User: The target is RNA pyrophosphohydrolase from Rickettsia conorii. What site does this minibinder face?

Target: MSNSSKKHLDLPYRPGVGMMILNANNHIFVGKRIDTKISAWQMPQGGIVPGETPSIAAMREMLEEIGSDKGYIIAESKFWYSYDVPSFLIPKLWNGNFRGQKQRWFLIRFTGNNEDININTSNPEFDQWRWASLDELLSIIIPFKRKLYQAVVKEFESLIQ

Starting binder: MLKINHEIDGELVEFEEKEKDDDDIYLFATTDDGTEYVAILTKDEDGNFDNYYLFSVDNFGLY

Backbone model:
């Protein structure tokens, strides 16, 4: 490894949360990112602010990203799931303080109606949304998150009944 | 080093490879107004690097 790569290995991960949100048919909420040339879908996620527990952050991020907090947490992941950002991007992101993100994941039962969902929020991240079946999820998501999503689905799939 | 050209808001911008792992190639460019962009080439189902994503560095936190 180069000296610059070794320097970045000393940096911490930025803490965040991710949300696998299920409708009544056990389909999963995904949003299409505003800024992509190819349709790429992802589940909602965001950072944990200082003083928040991960569960509080998950419900706050759900409200911020899909416009509704109508739901309850079925499960919190047993593990932090992490990924590194490319090393050349580290100085450009989060003031250079983080090597990547670590995320606690939450399985959430949505209890609202489709009319309660509003992705046109104050800081929108998505320009479309839909319910995806579990079978299609890994084929439609942003490719560099596929390994992380595989691990999350593996942890939660027995709870999706 | 891999280079690709892509049009952003009417400006033809040259992206240069900065980093590569087994699955992805990361390229970087700066437009004339100083906005920084990342392009990510990734393998399609056939193993070819034909799919790509383009976003500004400011939007990278949407991951």
């Amino acid at each position: 490894m180069s000296n610059s790569s070794k320097k970045h290995l000393d940096l911490p991960y930025r803490p965040g949360v991710g949300m696998m949100i299920l409708n009544a048919n056990n389909h999963i909420f995904v949003g299409k990112r505003i800024d992509t040339k190819i349709s790429a879908w992802q589940m909602p996620q965001g950072g944990i602010v200082p003083g928040e527990t991960p569960s509080i952050a998950a419900m706050r991020e759900m409200l911020e990203e899909i416009g509704s907090d109508k739901g309850y947490i079925i499960a919190e992941s047993k593990f932090w799931y992490s990924y590194d950002v490319p090393s050349f991007l580290i100085p450009k992101l989060w003031n250079g303080n983080f090597r990547g993100q670590k995320q606690r994941w939450f399985l959430i039962r949505f209890t609202g109606n489709n009319e309660d969902i509003n992705i046109n929020t104050s800081n929108p991240e998505f320009d479309q949304w839909r319910w995806a079946s579990l079978d299609e999820l890994l084929s439609i998501i942003i490719p560099f998150k596929r390994k992380l999503y595989q691990a999350v689905v593996k942890e939660f799939e027995s709870l999706i009944q | 080093m891999l280079k690709i050209n892509h049009e952003i808001d009417g400006e033809l911008v040259e992206f240069e490879e900065k980093e590569k792992d087994d699955d992805d190639i990361y390229l970087f460019a700066t437009t004339d107004d100083g906005t920084e962009y990342v392009a990510i080439l990734t393998k399609d189902e056939d193993g070819n690097f034909d799919n790509y994503y383009l976003f500004s560095v400011d939007n990278f936190g949407l991951y």

Reply: The target offers two hydrophobic patches, one around Pro86, Phe88 and Leu89, the other around Ile142, Pro143 and Phe144. It also presents Arg33, Gln45, several lysines and a loop spanning Asp35 to Ile38. All structures and outcomes here are computational estimates, with nothing measured. Each round makes substitutions in the parent, the best binder so far.

User: Round 1 makes Lys18 to Tyr, Glu19 to Trp, Leu54 to Gln and Tyr63 to Phe. What happens?

Reply: Lys18 and Glu19 meet target Phe88, Leu54 meets target Lys37, and Tyr63 lies against target Arg33 and Lys145. Predicted binding is greatly reduced. The variant cannot be placed reliably, so contacts offer no explanation.

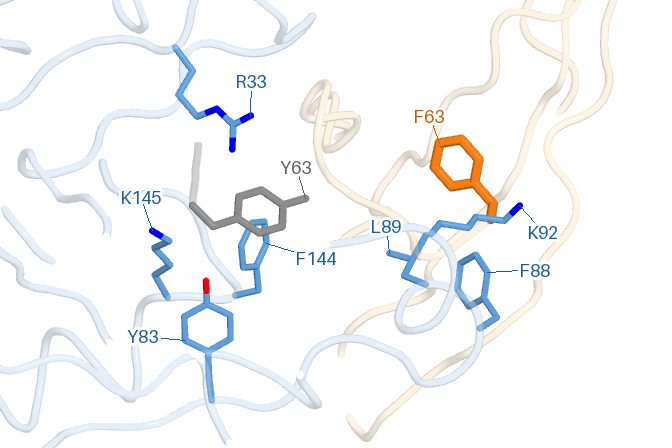
Tyr63 to Phe, overlaid on the parent's pose near target Arg33 and Lys145, with the old side chain gray, the new orange and target residues blue. In every panel, a dashed line is a polar contact in that particular model; only those that persist from model to model count as bonds in the text.

User: Round 2 tries Phe60 to Tyr, Leu62 to Lys and Tyr63 to Phe.

Reply: Phe60 contacts target Val85, Pro86, Leu89 and Leu93; Leu62 grazes target Arg33, where Tyr63 rests. Predicted binding is improved, making this the parent. Tyr60 and Phe63 both reach target Phe144, and the backbone of Phe63 adds hydrogen bonds to target Tyr83 and Gln101. The binder's tail probably seats better.

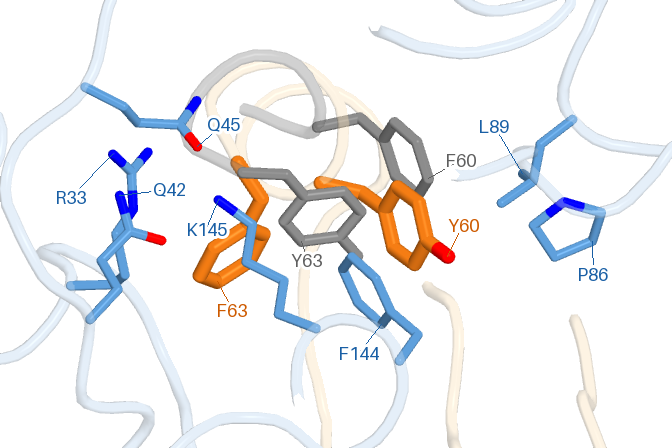
Tyr63 to Phe and Phe60 to Tyr, with target Arg33, Leu89 and Phe144.

User: And round 3: Glu19 to Leu, Tyr52 to Asn, Tyr53 to Arg and Phe63 to Tyr?

Reply: Glu19 hydrogen-bonds to target Ser87 and Phe88; the others touch target Ile38, Pro143 and Phe144, respectively. This variant is far inferior by the score. Leu19 loses those bonds and Arg53 brings charge beside hydrophobic residues; either could hurt.

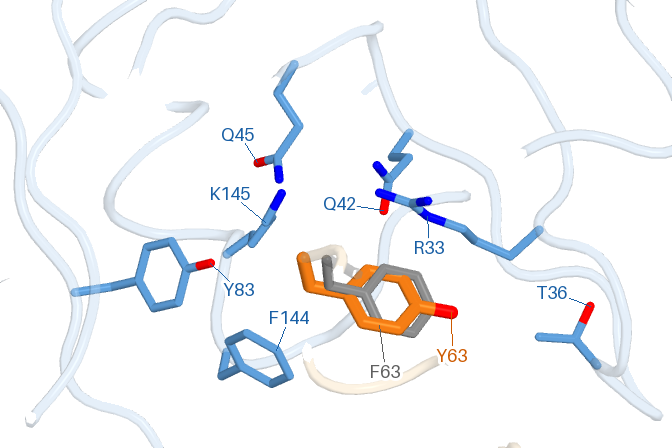
Phe63 to Tyr among target Arg33, Phe144 and Lys145.

User: Round 4 pairs Thr42 to Ser with Phe63 to Gln.

Reply: Thr42 touches target Pro143, and Phe63 sits against target Arg33 and Phe144. Predicted binding is essentially unchanged, so the parent stays. Ser42 keeps its contact, and Gln63 retains backbone bonds to target Gln45, Tyr83 and Gln101, suggesting the ring is dispensable.

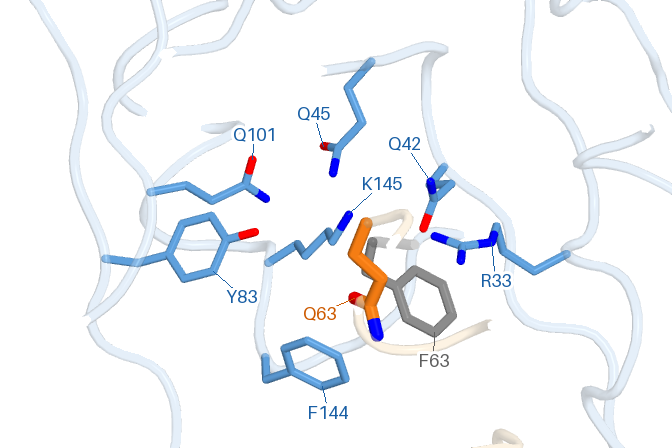
Phe63 to Gln with target Gln45, Tyr83 and Gln101.

User: What about round 5: Ile8 to Val, Glu36 to Gly, Val38 to Ala and Tyr53 to Glu?

Reply: Ile8 grazes target Lys37, Glu36 forms a salt bridge with target Lys92, and Val38 and Tyr53 each touch a hydrophobic patch. Predicted binding is sharply reduced. No dependable complex emerges; losing both charge pairing and hydrophobic cover may be responsible.

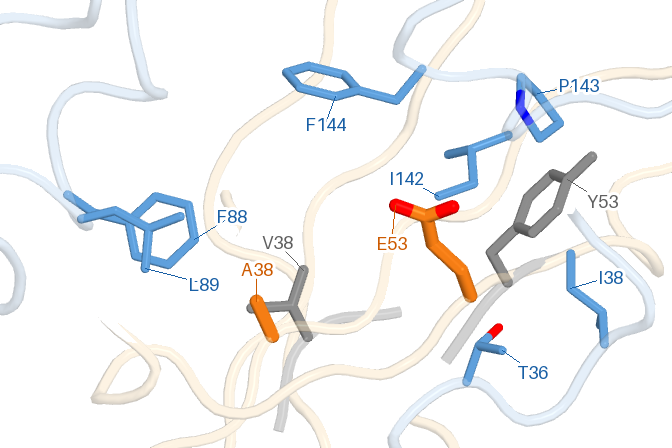
Tyr53 to Glu and Val38 to Ala near target Leu89, Ile142 and Pro143.

User: Round 6 brings Glu19 to Met, Phe28 to Gln and Tyr37 to Glu.

Reply: Glu19 bonds to target Ser87, Phe28 covers target Phe88 and Lys92, and Tyr37 has no steady partner. The result is far inferior by the score. Met19 lacks the hydrogen bonds and Gln28 leaves target Lys92, plausibly loosening the sheet's hold.

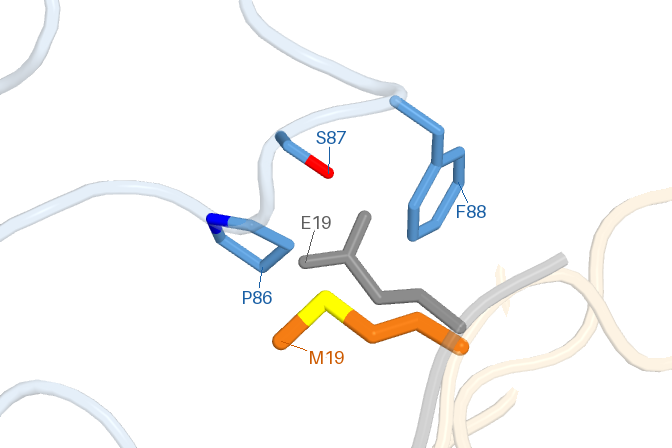
Glu19 to Met beside target Pro86, Ser87 and Phe88.

User: How does round 7 fare, with Glu19 to His, Tyr26 to Phe and Asn59 to Ala?

Reply: Glu19 and Tyr26 lie against target Pro86 and Phe88, while Asn59 hydrogen-bonds to target Arg33 and Ile34. The score is about level, and the parent stands. His19 and Phe26 preserve that packing, so the hydrogen bonds lost at 19 and 59 seem expendable.

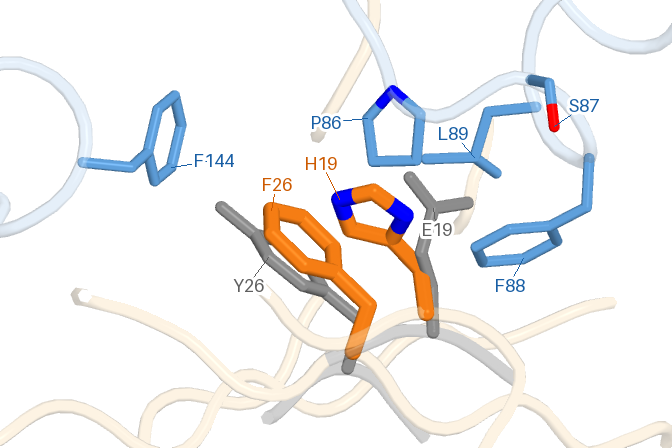
Glu19 to His and Tyr26 to Phe by target Pro86 and Phe88.

User: Round 8 combines Glu19 to His, Thr35 to Ile, Tyr37 to Trp and Tyr53 to Ala.

Reply: Glu19 bonds to target Ser87, Thr35 and Tyr37 lack steady contacts, and Tyr53 covers target Ile142 and Pro143. This design is superior by the score and becomes the parent. Trp37 reaches target Lys37, Ala53 keeps target Ile142, and binder Phe55 and Asp23 gain target Phe144 and Lys147, respectively. A smaller residue 53 may let the sheet settle closer, though no substitution is isolated.

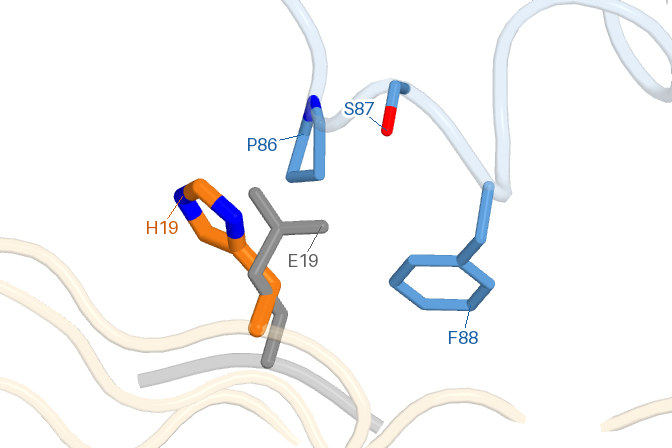
Glu19 to His with target Pro86, Ser87 and Phe88.

User: What of round 9: Thr42 to His, Glu45 to Ala and Asn59 to Ala?

Reply: Thr42 meets target Pro143, Glu45 has no stable contact, and Asn59 bonds to target Arg33, Ile34 and Asp35. Predicted binding is reduced. Ala59 only grazes the target, and binder Asp23 and Phe55 lose their new contacts. Since Ala59 is tolerated in round 7, bulkier His42 is a likelier cause.

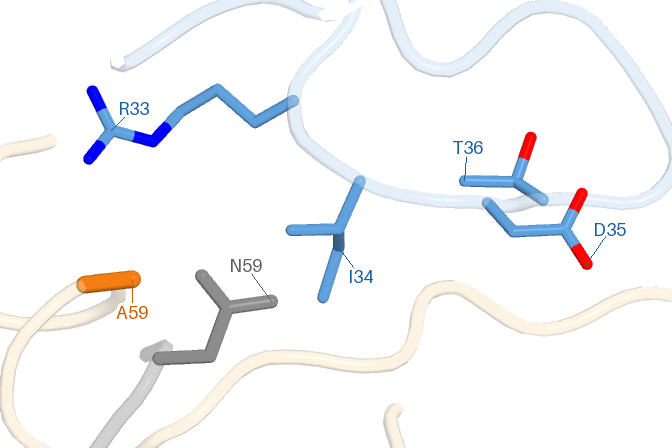
Asn59 to Ala near target Arg33, Ile34 and Asp35.

User: Round 10 has Phe28 to Tyr, Tyr52 to Thr and Asn59 to Ala.

Reply: Phe28 rests on target Phe88 and Lys92, Tyr52 skims target Ile38, and Asn59 bonds to target Arg33 through Asp35. Predicted binding is improved, and all three carry forward. Tyr28 adds a hydrogen bond to target Lys92, Thr52 settles against target Ile38, and Ala59 keeps a backbone bond to target Arg33. The added hydroxyl at 28 and threonine's preference for strands may both help.

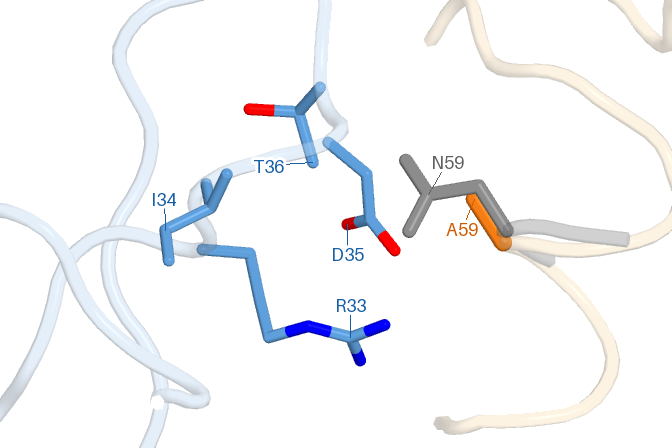
Asn59 to Ala alongside target Arg33 through Thr36.

User: And His19 to Phe, Asn51 to Ile and Phe63 to Met, in round 11?

Reply: His19 touches target Pro86 and Phe88, Asn51 target Pro143, and Phe63 a pocket including target Gln42 and Lys145. The variant is inferior by the score. Phe19 keeps its partners, but Ile51 shifts to target Ile38 and Met63 loses those two pocket contacts, perhaps weakening the fit.

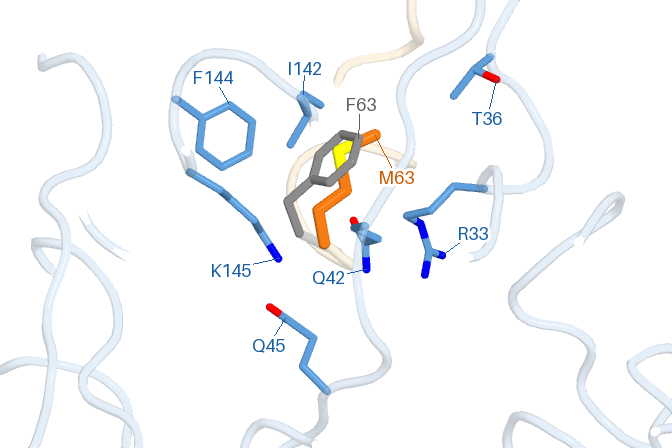
Phe63 to Met among target Arg33, Gln42 and Phe144.

User: Round 12 makes Tyr26 to Phe, Ile40 to Trp and Thr42 to Leu.

Reply: Tyr26 spans target Pro86, Phe88 and Leu89; Ile40 and Thr42 meet target Phe144 and Pro143. Predicted binding is greatly reduced. Trp40 and Leu42 keep their partners, but Phe26 loses target Leu89 and binder Tyr60 loses target Phe144. The extra bulk may prop the surfaces apart.

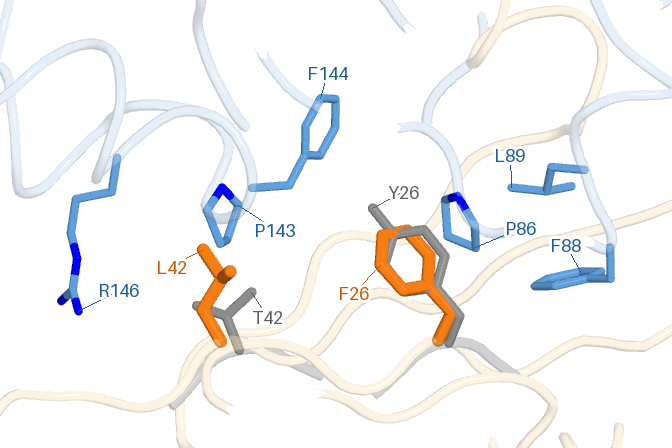
Tyr26 to Phe and Thr42 to Leu with target Phe88 and Pro143.

User: What follows from Asp24 to Ser, Glu36 to Val and Gly61 to Pro in round 13?

Reply: Asp24 brushes target Phe144, Glu36 pairs with target Lys92, and Gly61's backbone bonds to target Trp94. By the score, this is far inferior. Its placement is uncertain, but proline could distort the binder's helix, and valine cannot form the salt bridge.

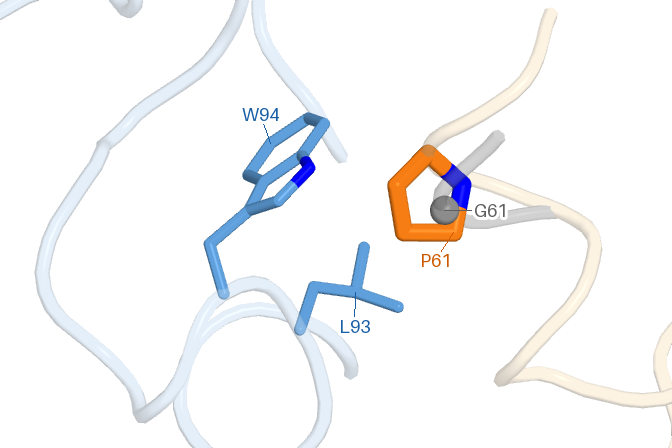
Gly61 to Pro beside target Leu93 and Trp94.

User: Round 14 pairs Ala59 to Tyr with Tyr60 to Met.

Reply: Ala59 contacts target Arg33 and Asp35, while Tyr60 bridges both hydrophobic patches. Predicted binding is reduced. Tyr59 retains its partners, but Met60 touches only target Leu89, suggesting that the ring at 60 fills space methionine cannot.

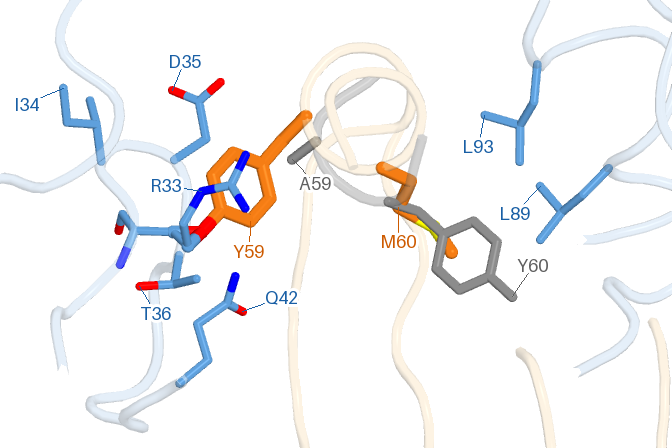
Tyr60 to Met and Ala59 to Tyr near target Arg33, Leu89 and Leu93.

User: How about Tyr28 to Trp and Ala53 to Ile for round 15?

Reply: Tyr28 hydrogen-bonds to target Lys92, and Ala53 now sits against target Phe144. The design is far inferior by the score. Trp28 loses that bond and Ile53 moves to target Pro143; either may be too large for a close fit.

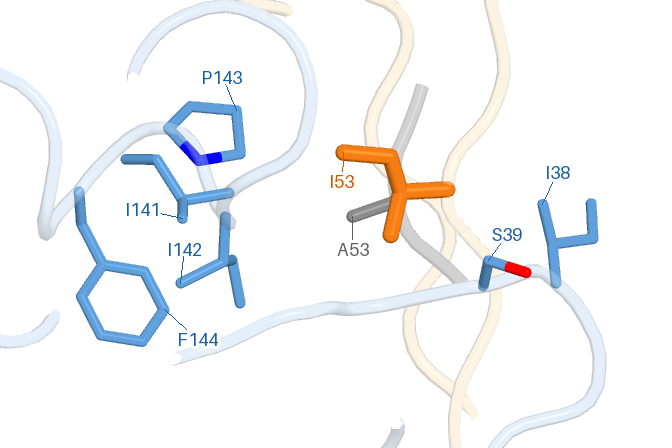
Ala53 to Ile with target Ile142, Pro143 and Phe144.

User: Round 16 tries Ile8 to Lys, Asp24 to Pro, Leu54 to Arg and Phe55 to Asp.

Reply: Ile8 and Asp24 make only glancing contacts, Leu54 pairs backbones with target Lys37, and Phe55 lies on target Phe144. Predicted binding is steeply reduced. No trustworthy arrangement appears; positive charges near a lysine and an acid against a hydrophobic ring are plausible liabilities.

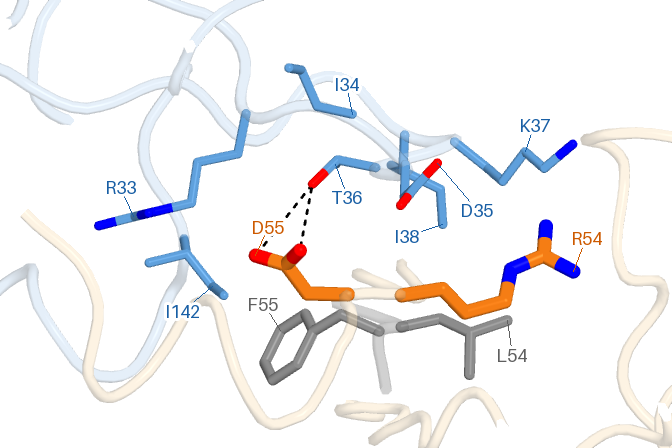
Phe55 to Asp and Leu54 to Arg near target Lys37, Ile38 and Ile142.

User: And round 17, Phe55 to Met with Gly61 to Ala?

Reply: Phe55 contacts target Phe144, and Gly61's backbone bonds to target Trp94. The pair is superior by the score and is kept. Both contacts persist, and Met55 adds target Thr36. Flexible methionine may fit better, while alanine may steady the helix.

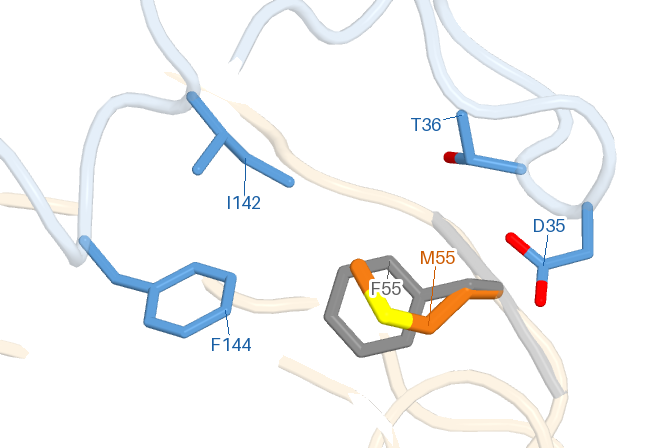
Phe55 to Met with target Thr36 and Phe144.

User: Round 18 combines Val38 to Trp, Asn51 to Gln, Thr52 to Leu and Lys62 to Glu.

Reply: These contact target Leu89, Pro143, Ile38 and Arg33, respectively. Predicted binding is greatly reduced. Glu62 lies near target Glu125, suggesting repulsion. Trp38 reaches target Phe88 while binder Lys18 and Tyr28 lose it, possibly through crowding.

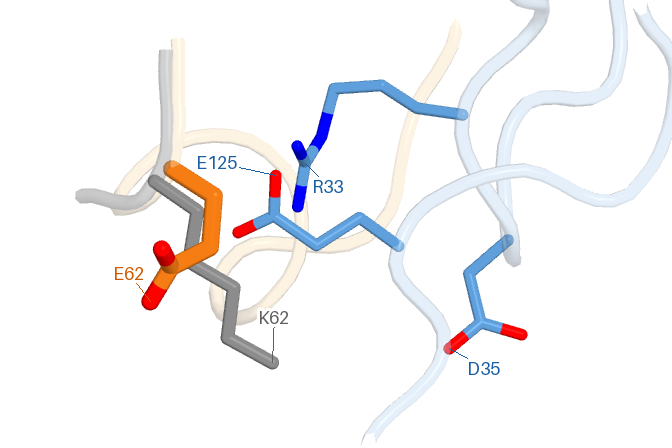
Lys62 to Glu near target Arg33, Asp35 and Glu125.

User: Which design is best overall?

Reply: The round 17 design, which also carries the substitutions of rounds 2, 8 and 10. It is far superior to the start by the score, with a confidently predicted interface.

Final binder: MLKINHEIDGELVEFEEKHKDDDDIYLYATTDDGIEWVAILTKDEDGNFDNTALMSVDAYAKF

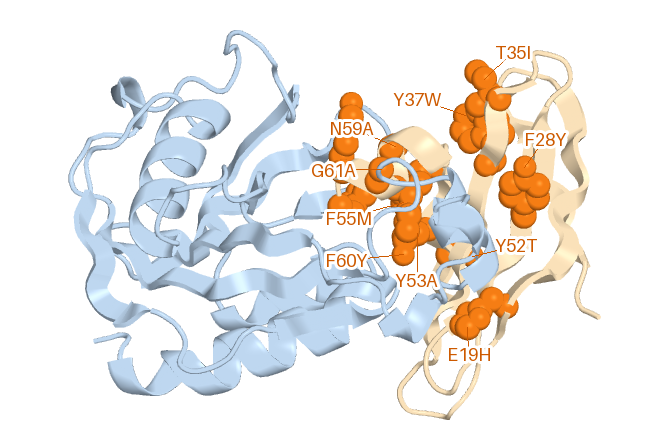
The final complex, with the target pale blue, the binder pale orange and side chains that differ from the start as orange spheres.

User: What does this target want from a binder?

Reply: The predictions favor aromatic cover for the target's Phe88 patch, from binder His19, Tyr26 and Tyr28, with Tyr60 bridging to target Phe144. Between them and the target's loop, they favor modest side chains such as binder Val38, Ile40, Thr42, Thr52 and Ala53, plus hydrophobic Leu54 and Met55. The target's lysines find partners in the binder too: Lys92 in Glu36 and Tyr28, Lys147 in Asp23, and Lys37 in Asp9 and Trp37. The binder's tail contributes backbone hydrogen bonds, with alanine suiting 59 and 61, and Phe or Gln accepted at 63.

The predictions disfavor bulky replacements at binder positions 38, 40, 42 and 53, charge against the hydrophobic patches, proline in the helix and an acid near target Glu125. Because every round changes several residues, each preference remains an inference.